Mutating a minibinder against a Salmo trutta CARD domain-containing protein

Target, a CARD domain-containing protein from Salmo trutta (possibly one domain of it): LQQQNHVQEQSALEYITNGRRRLIGRLQNLPLIVENLFQRKVLHEEEVSKIQAEVDRFDQTRKILDWVSAKGEAACYELLMILDITRKRTLDDADLQQWITFYPDILLSFRLALICWHCAF

Starting minibinder, 91 residues: NTALVLRVMDIFPRIVAAPEESKDPEREARRLMEEFREEFRQLPRPYQEVMIHMDRNLTEEARQKMPGSPVLQRILDRFEELLDELERELN

Backbone model:
């Protein structure tokens, strides 16, 4: 079988970067996203405060994406997981909901492993 | 890559089970940690970064769920040391 195209194996960082234009200005419920990033320890209290100080929703989104991307692959993974879990409240756009579902390999791999862990433990 | 991630992620539950399933839990845990190291190094770099993150979270969760097991806490200390070592190798 010669279907070895791994387009769906994009890193979480690459996926966020490629989706940046799609996300800016179209995410809903930014407070929920920021709260989840804080609870998952992706963002620190000072960073949350600086994001909340931004008046413009577009600038808030840019700041979130820039800081998460700068923090690396694991932080980007956490953001994608948060968006996926909260999609009905944060991805009100059908295009965005479809976009999040096309990030399959890394999210699926770790989600399956976590499910097995929580079932056994 | 999915199969490899699942194999590596399955090692942590086996480490946590060692105190109840092995006559020499710390020795068994060390064996599993070497298995983890070998399999971890086969992962592509982005998966390695996420794997370290996930196993740190699982370690914290296990500590909170079983705080009264000194053997497990020592084992988890050794595992975090392994994660620290592997993370330094990424940088």
């Amino acid at each position: 079988l010669q279907q070895q195209n791994h387009v769906q194996e994009q890193s979480a960082l690459e996926y966020i970067t490629n989706g940046r234009r799609r996300l800016i200005g179209r995410l809903q419920n930014l407070p929920l996203i920021v709260e989840n990033l804080f609870q998952r320890k992706v963002l620190h209290e000072e960073e949350v405060s600086k994001i909340q100080a931004e008046v413009d929703r577009f600038d808030q989104t840019r700041k979130i994406l820039d800081w998460v991307s700068a923090k690396g692959e694991a932080a980007c993974y956490e953001l994608l997981m948060i968006l996926d879990i909260t999609r009905k409240r944060t991805l009100d756009d059908a295009d965005l909901q479809q976009w999040i579902t096309f990030y399959p390999d890394i999210l699926l791999s770790f989600r399956l492993a976590l499910i097995c862990w929580h079932c056994a433990f | 890559n999915t199969a490899l991630v699942l194999r590596v992620m399955d090692i942590f539950p086996r480490i946590v089970a060692a105190p109840e399933e092995s006559k020499d839990p710390e020795r068994e845990a060390r064996r599993l940690m070497e298995e983890f190291r070998e399999e971890f190094r086969q992962l592509p770099r982005p998966y390695q970064e996420v794997m370290i993150h996930m196993d740190r979270n699982l370690t914290e969760e296990a500590r909170q769920k079983m705080p009264g097991s000194p053997v497990l806490q020592r084992i988890l200390d050794r595992f975090e040391e392994l994660l620290d070592e592997l993370e330094r190798e990424l940088n």

All structures and binding effects described here were inferred by computation rather than observed.

1. Under V50M, the predicted affinity of the binder moved downward. The mutation replaced a short, branched side chain in helix 3 with a longer, flexible one. Neither the starting design nor the variant could be placed reliably on the target, so no contact explained the drop. The starting design remained the current lead.

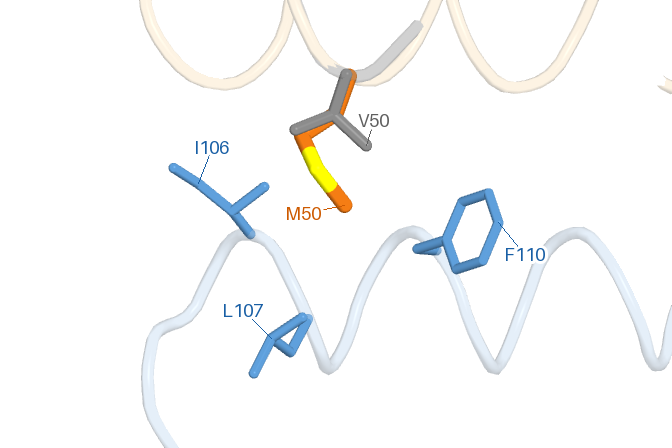
V50M near target Ile106, Leu107 and Phe110, with the old binder overlaid on the new pose, the old side chain gray, the new one orange and target residues blue. Each close-up shows one of several predicted models, with close polar atoms joined by dashes; the text goes by what most predictions agree on, which may be fewer bonds.

2. P46V was flagged as a possible loss of predicted affinity. Binder Pro46 lay near the start of helix 3, where proline is often well tolerated and valine gives up its backbone rigidity. With the binding geometry uncertain before and after, the cause stayed open, and proline was kept.

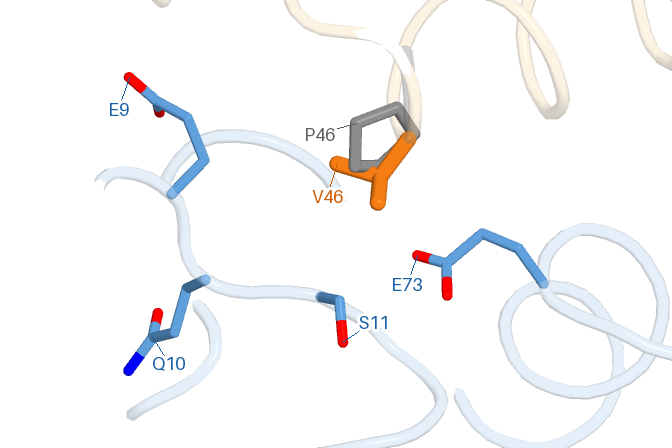
P46V with target Glu9, Gln10, Ser11 and Glu73.

3. The computed effect of V50N+K65L on binding was unfavorable. Both mutations fell in helix 3, one making a hydrophobic position polar and the other removing a positive charge. There was no dependable model of the complex, and neither mutation could be blamed separately. Both were dropped.

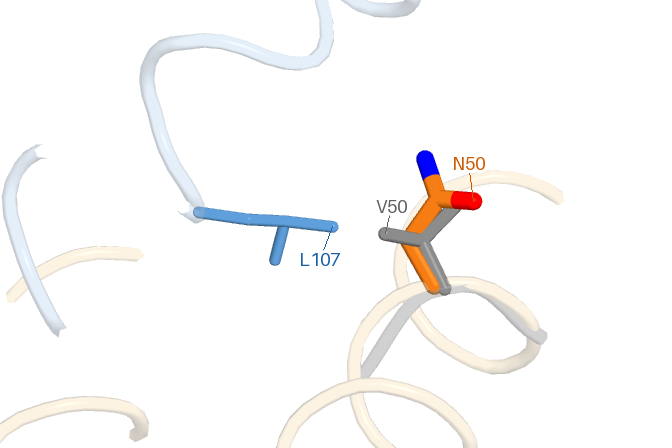
V50N near target Leu107, with the old binder overlaid on the new pose.

4. N1D left the binder's predicted hold on the target looser than the current lead's. It put a negative charge on the binder's first residue, just ahead of helix 1. Aspartate often suits the start of a helix, but this variant found no settled position on the target and was set aside.

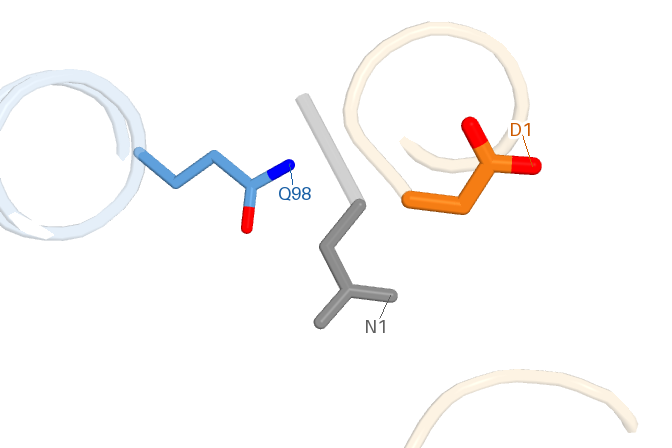
N1D near target Gln98, with the old binder overlaid on the new pose.

5. With E49R, the modelled affinity went down. The mutation reversed a charge in helix 3, from negative to positive. Neither residue had a partner on the target that could be trusted, so contacts offered no explanation at this stage. The binder kept Glu49.

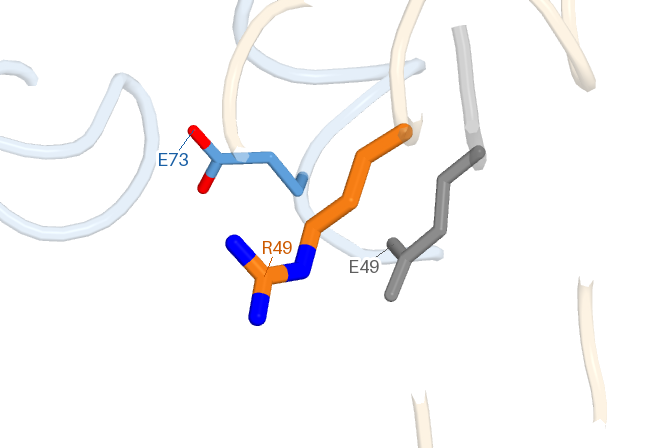
E49R with target Glu73.

6. T2S registered as probably making little difference to predicted affinity. Serine preserved the hydroxyl of binder Thr2, in helix 1, and removed only a methyl group. This conservative change left the binding geometry unresolved, and the current lead stood.

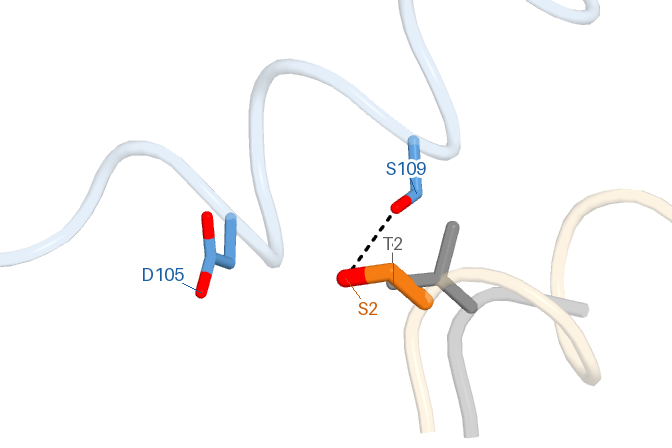
T2S with target Asp105 and Ser109.

7. The predicted effect of E61N on binding was unfavorable. It shortened a side chain in helix 3 and replaced its negative charge with a neutral amide. Once again, neither model was certain enough to reveal a cause, and the mutation was discarded.

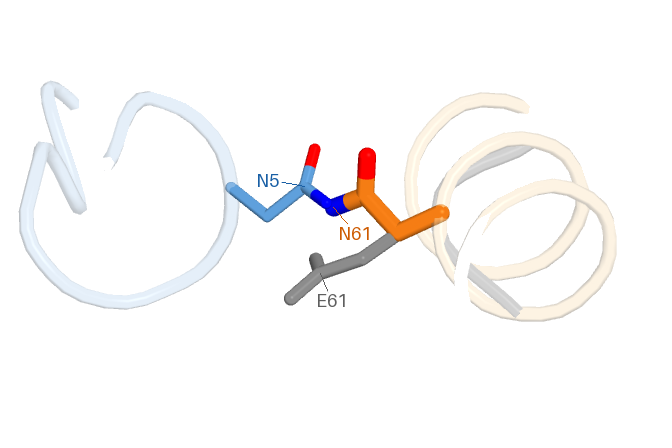
E61N near target Asn5, with the old binder overlaid on the new pose.

8. L6Y+P46I loosened the modelled grip relative to the current lead. The variant placed a large aromatic ring in helix 1 and a branched side chain near the start of helix 3, without yielding a reliable complex. Both replacements of binder Pro46 had now fared worse, although here the tyrosine could equally have been responsible. Neither mutation was kept.

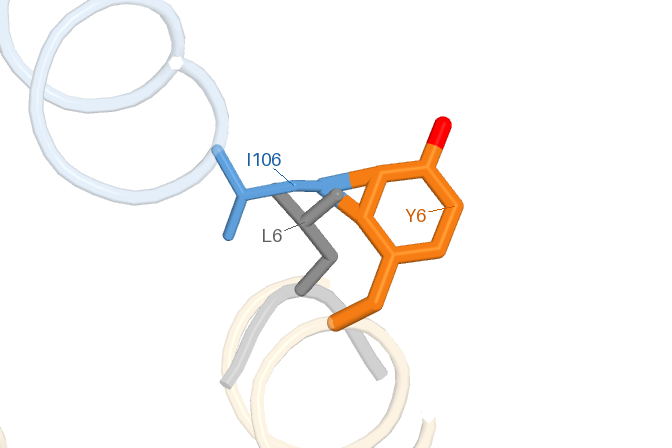
L6Y near target Ile106, with the old binder overlaid on the new pose.

9. Under E61D, the predicted affinity moved upward. For the first time the binder took up a well-defined position, in which its Asp61, in helix 3, formed a hydrogen bond with target Trp117. Aspartate carries the charge of glutamate on a side chain one carbon shorter, and a carboxylate is a good acceptor for the tryptophan ring NH. Since the similarly sized asparagine had not helped, short reach and charge probably mattered together. This variant became the current lead.

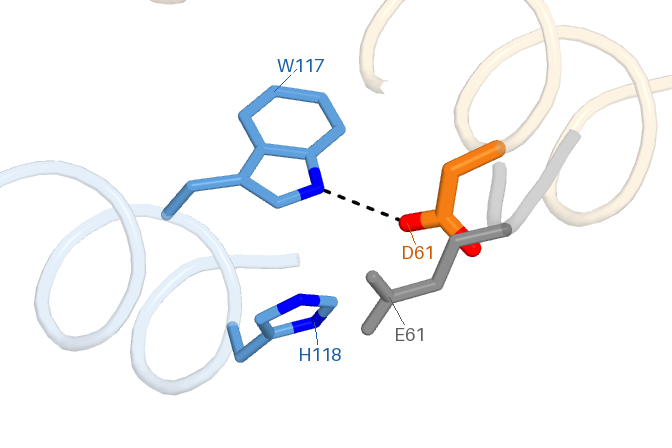
E61D with target Trp117 and His118.

10. V50M, now on the Asp61 background, was flagged for a large loss of predicted affinity. In the current lead, binder Val50 rested against target Tyr77 and Phe110. With methionine, the complex could no longer be modelled with confidence. The longer side chain may not have fitted beside those aromatic rings in this particular arrangement, and valine stayed.

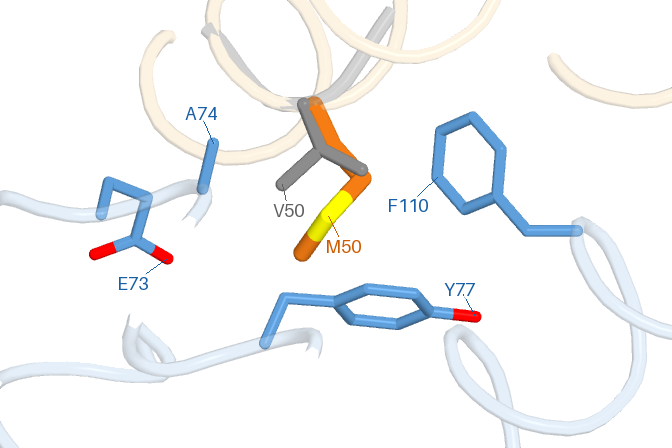
V50M overlaid on the earlier design's pose, with target Glu73, Ala74, Tyr77 and Phe110.

11. The computed effect of K65Y on binding was strongly unfavorable. Binder Lys65, late in helix 3, had lain along target Phe121 and formed a hydrogen bond with its backbone. The tyrosine variant had no well-defined binding mode. Lysine offers a flexible hydrocarbon stem and a charged hydrogen-bond donor, a combination that a rigid ring probably could not reproduce at the end of the target chain. Lys65 was retained.

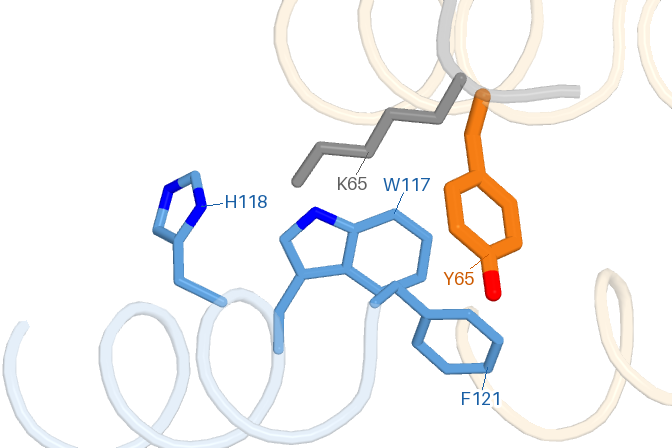
K65Y overlaid on the earlier design's pose, with target Trp117, His118 and Phe121.

12. P13K+A62L left the predicted hold tighter than the current lead's. In helix 1, binder Pro13 had touched target Trp117, whereas Lys13 also reached Ala120 and Phe121. In helix 3, Leu62 met Trp117 just as alanine had. The binder shifted as well: its Met9 moved from target Phe110 to Trp117, and its Tyr47 gained a hydrogen bond to target Asp105, while its Leu6 and Val16 lost touch with target Ser109 and Trp117, respectively. Longer reach and the removal of a proline from within a helix were plausible benefits, but this variant could not separate the two mutations. Both entered the new lead.

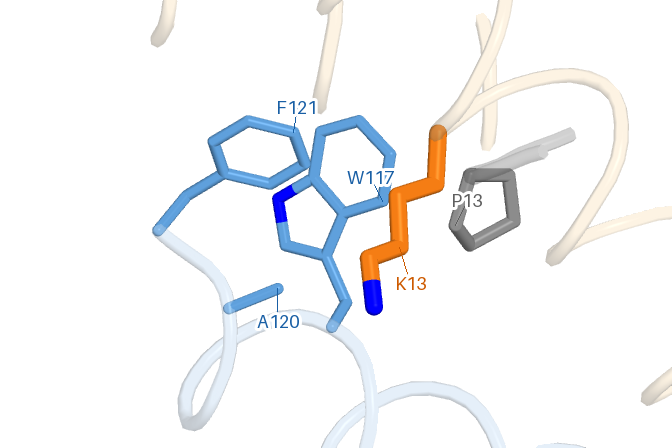
P13K with target Trp117, Ala120 and Phe121.

13. Under V50M, made this time in the shifted binder, the predicted affinity rose. Binder Val50 had contacted target Tyr77, Ile106 and Phe110. Met50 left Tyr77, kept the other two and extended to target Ser11 and Glu14. Nearby, binder Pro46, Glu49 and His53 picked up target Phe102, Asn18 and Glu14, respectively, although binder Tyr47 lost Phe110. The same mutation had twice been unfavorable, which suggested that the shift had given methionine room to bridge two target helices. It was carried forward, showing that a rejected mutation can be worth revisiting once the geometry changes.

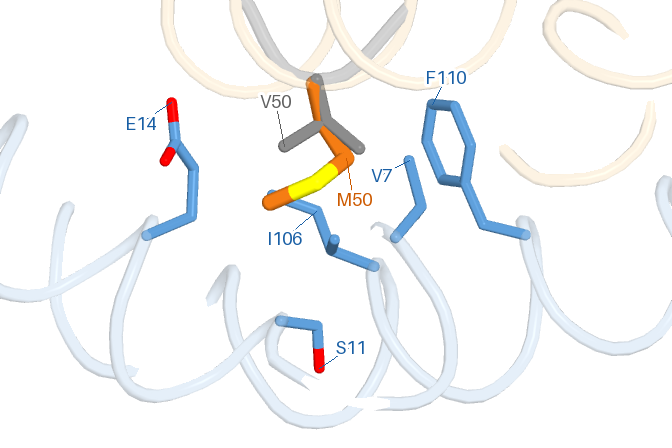
V50M with target Val7, Ser11, Glu14, Ile106 and Phe110, the old binder overlaid on the new pose.

14. K13M was flagged for a steep fall in predicted affinity. In the current lead, binder Lys13 lay against target Cys116, Trp117 and Phe121, but with methionine the placement of the binder became uncertain. The two side chains are similar in length, so reach alone was apparently insufficient. In this arrangement the positive charge may have mattered, perhaps through attraction to the aromatic rings, though no such interaction was established. Lysine stayed.

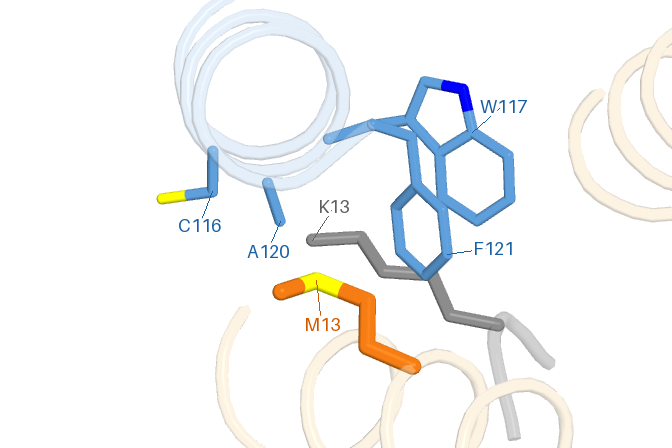
K13M with target Cys116, Trp117, Ala120 and Phe121.

15. The predicted effect of M51D+D61E on binding was highly unfavorable. In helix 3, binder Met51 had sat against target Phe110, while Asp61 by now only grazed target Gln3. The variant lost any reliable binding geometry. Putting a carboxylate against a hydrophobic ring was a likely cost, but restoring glutamate also undid the mutation that had first produced a defined complex. Either or both could have been responsible, and neither was kept.

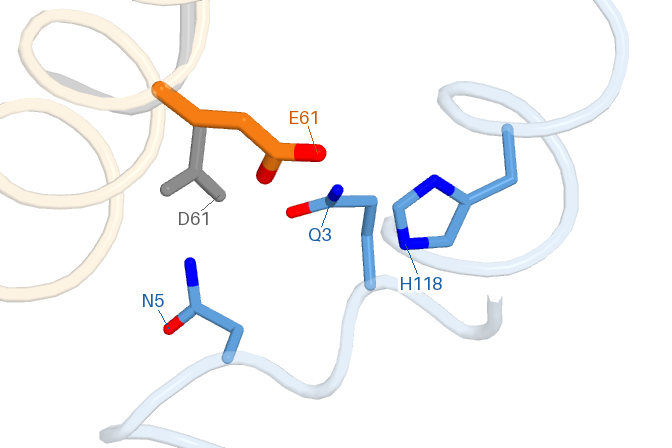
D61E overlaid on the earlier design's pose, with target Gln3, Asn5 and His118.

16. R45L+L62A tightened the modelled hold relative to the current lead. Binder Arg45, at the start of helix 3, had no consistent partner, and Leu45 merely brushed target Arg22. Ala62, the original residue, still touched target Trp117. Binder Val16 regained its contact with that tryptophan and Asp61 its hydrogen bond, while binder Met54 reached target Ala113 and Lys13 let go of target Phe121. The smaller alanine may have let the helices close around Trp117, and removing Arg45 may have eased repulsion from Arg22, but neither effect was isolated. The variant became the current lead.

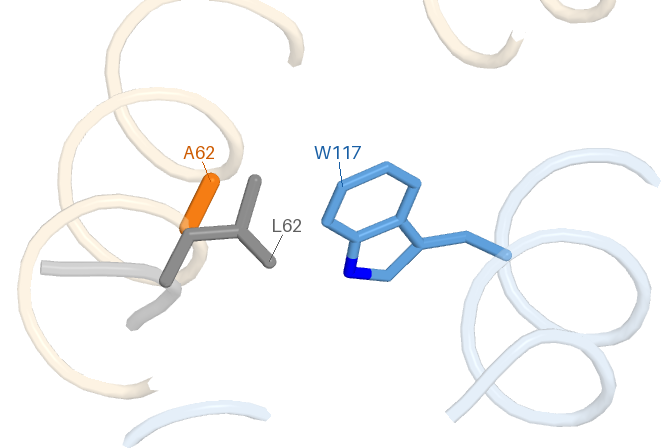
L62A with target Trp117.

17. Under E21K, the predicted affinity hardly moved. Binder position 21, in helix 1, made no lasting contact with the target as either glutamate or lysine. Reversing a charge away from the interface apparently mattered little, and the mutation was not adopted.

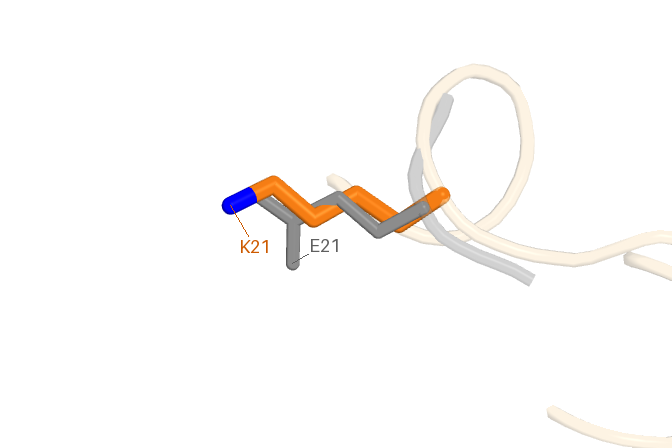
E21K, with no target residue close enough to be drawn.

The best design overall was variant 16, which carried P13K+R45L+V50M+E61D relative to the start. It was predicted to bind far better than the starting design, with a confidently modelled interface.

Final sequence: NTALVLRVMDIFKRIVAAPEESKDPEREARRLMEEFREEFRQLPLPYQEMMIHMDRNLTEDARQKMPGSPVLQRILDRFEELLDELERELN

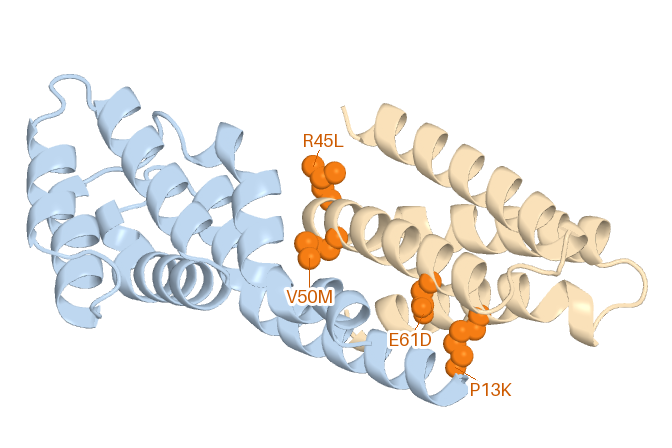
The final complex, with the target pale blue, the binder pale orange and the side chains that differ from the start shown as orange spheres.

The predictions favored a binder that used helices 1 and 3 to cover a largely hydrophobic stretch of the target, from Phe102 to Phe121. Target Trp117 was its focus, surrounded by binder Met9, Phe12, Lys13, Val16, Leu58 and Ala62 and hydrogen-bonded to Asp61. The preferred residues there were a short acid at binder position 61 and lysine at 13, with alanine sufficient at 62. Just beyond, binder Lys65 and Met66 covered target Phe121.

Around target Phe110 and Ala113, the models favored nonpolar side chains, supplied by binder Val5, Leu6, Met9, Met50, Met51 and Met54. Met50 also reached across to target Ser11, Glu14 and Tyr15, though methionine helped there only after the binder had shifted. Binder Pro44, Pro46 and Tyr47 covered target Phe102. Polar pairs lined the edges: binder Thr2 with target Ser109, Tyr47 with target Asp105, and Glu49 in a salt bridge with target Arg22. Many of these positions were never mutated, so their roles rested on the modelled structure alone.

The predictions argued against asparagine or glutamate at binder position 61, methionine at 13 and tyrosine at 65. Replacing Pro46 and reversing the charge at 49 were also disfavored, though both were tried only before a defined complex emerged. Polar residues at 50 and 51 looked unpromising too, with the caveat that each was tested only alongside another mutation.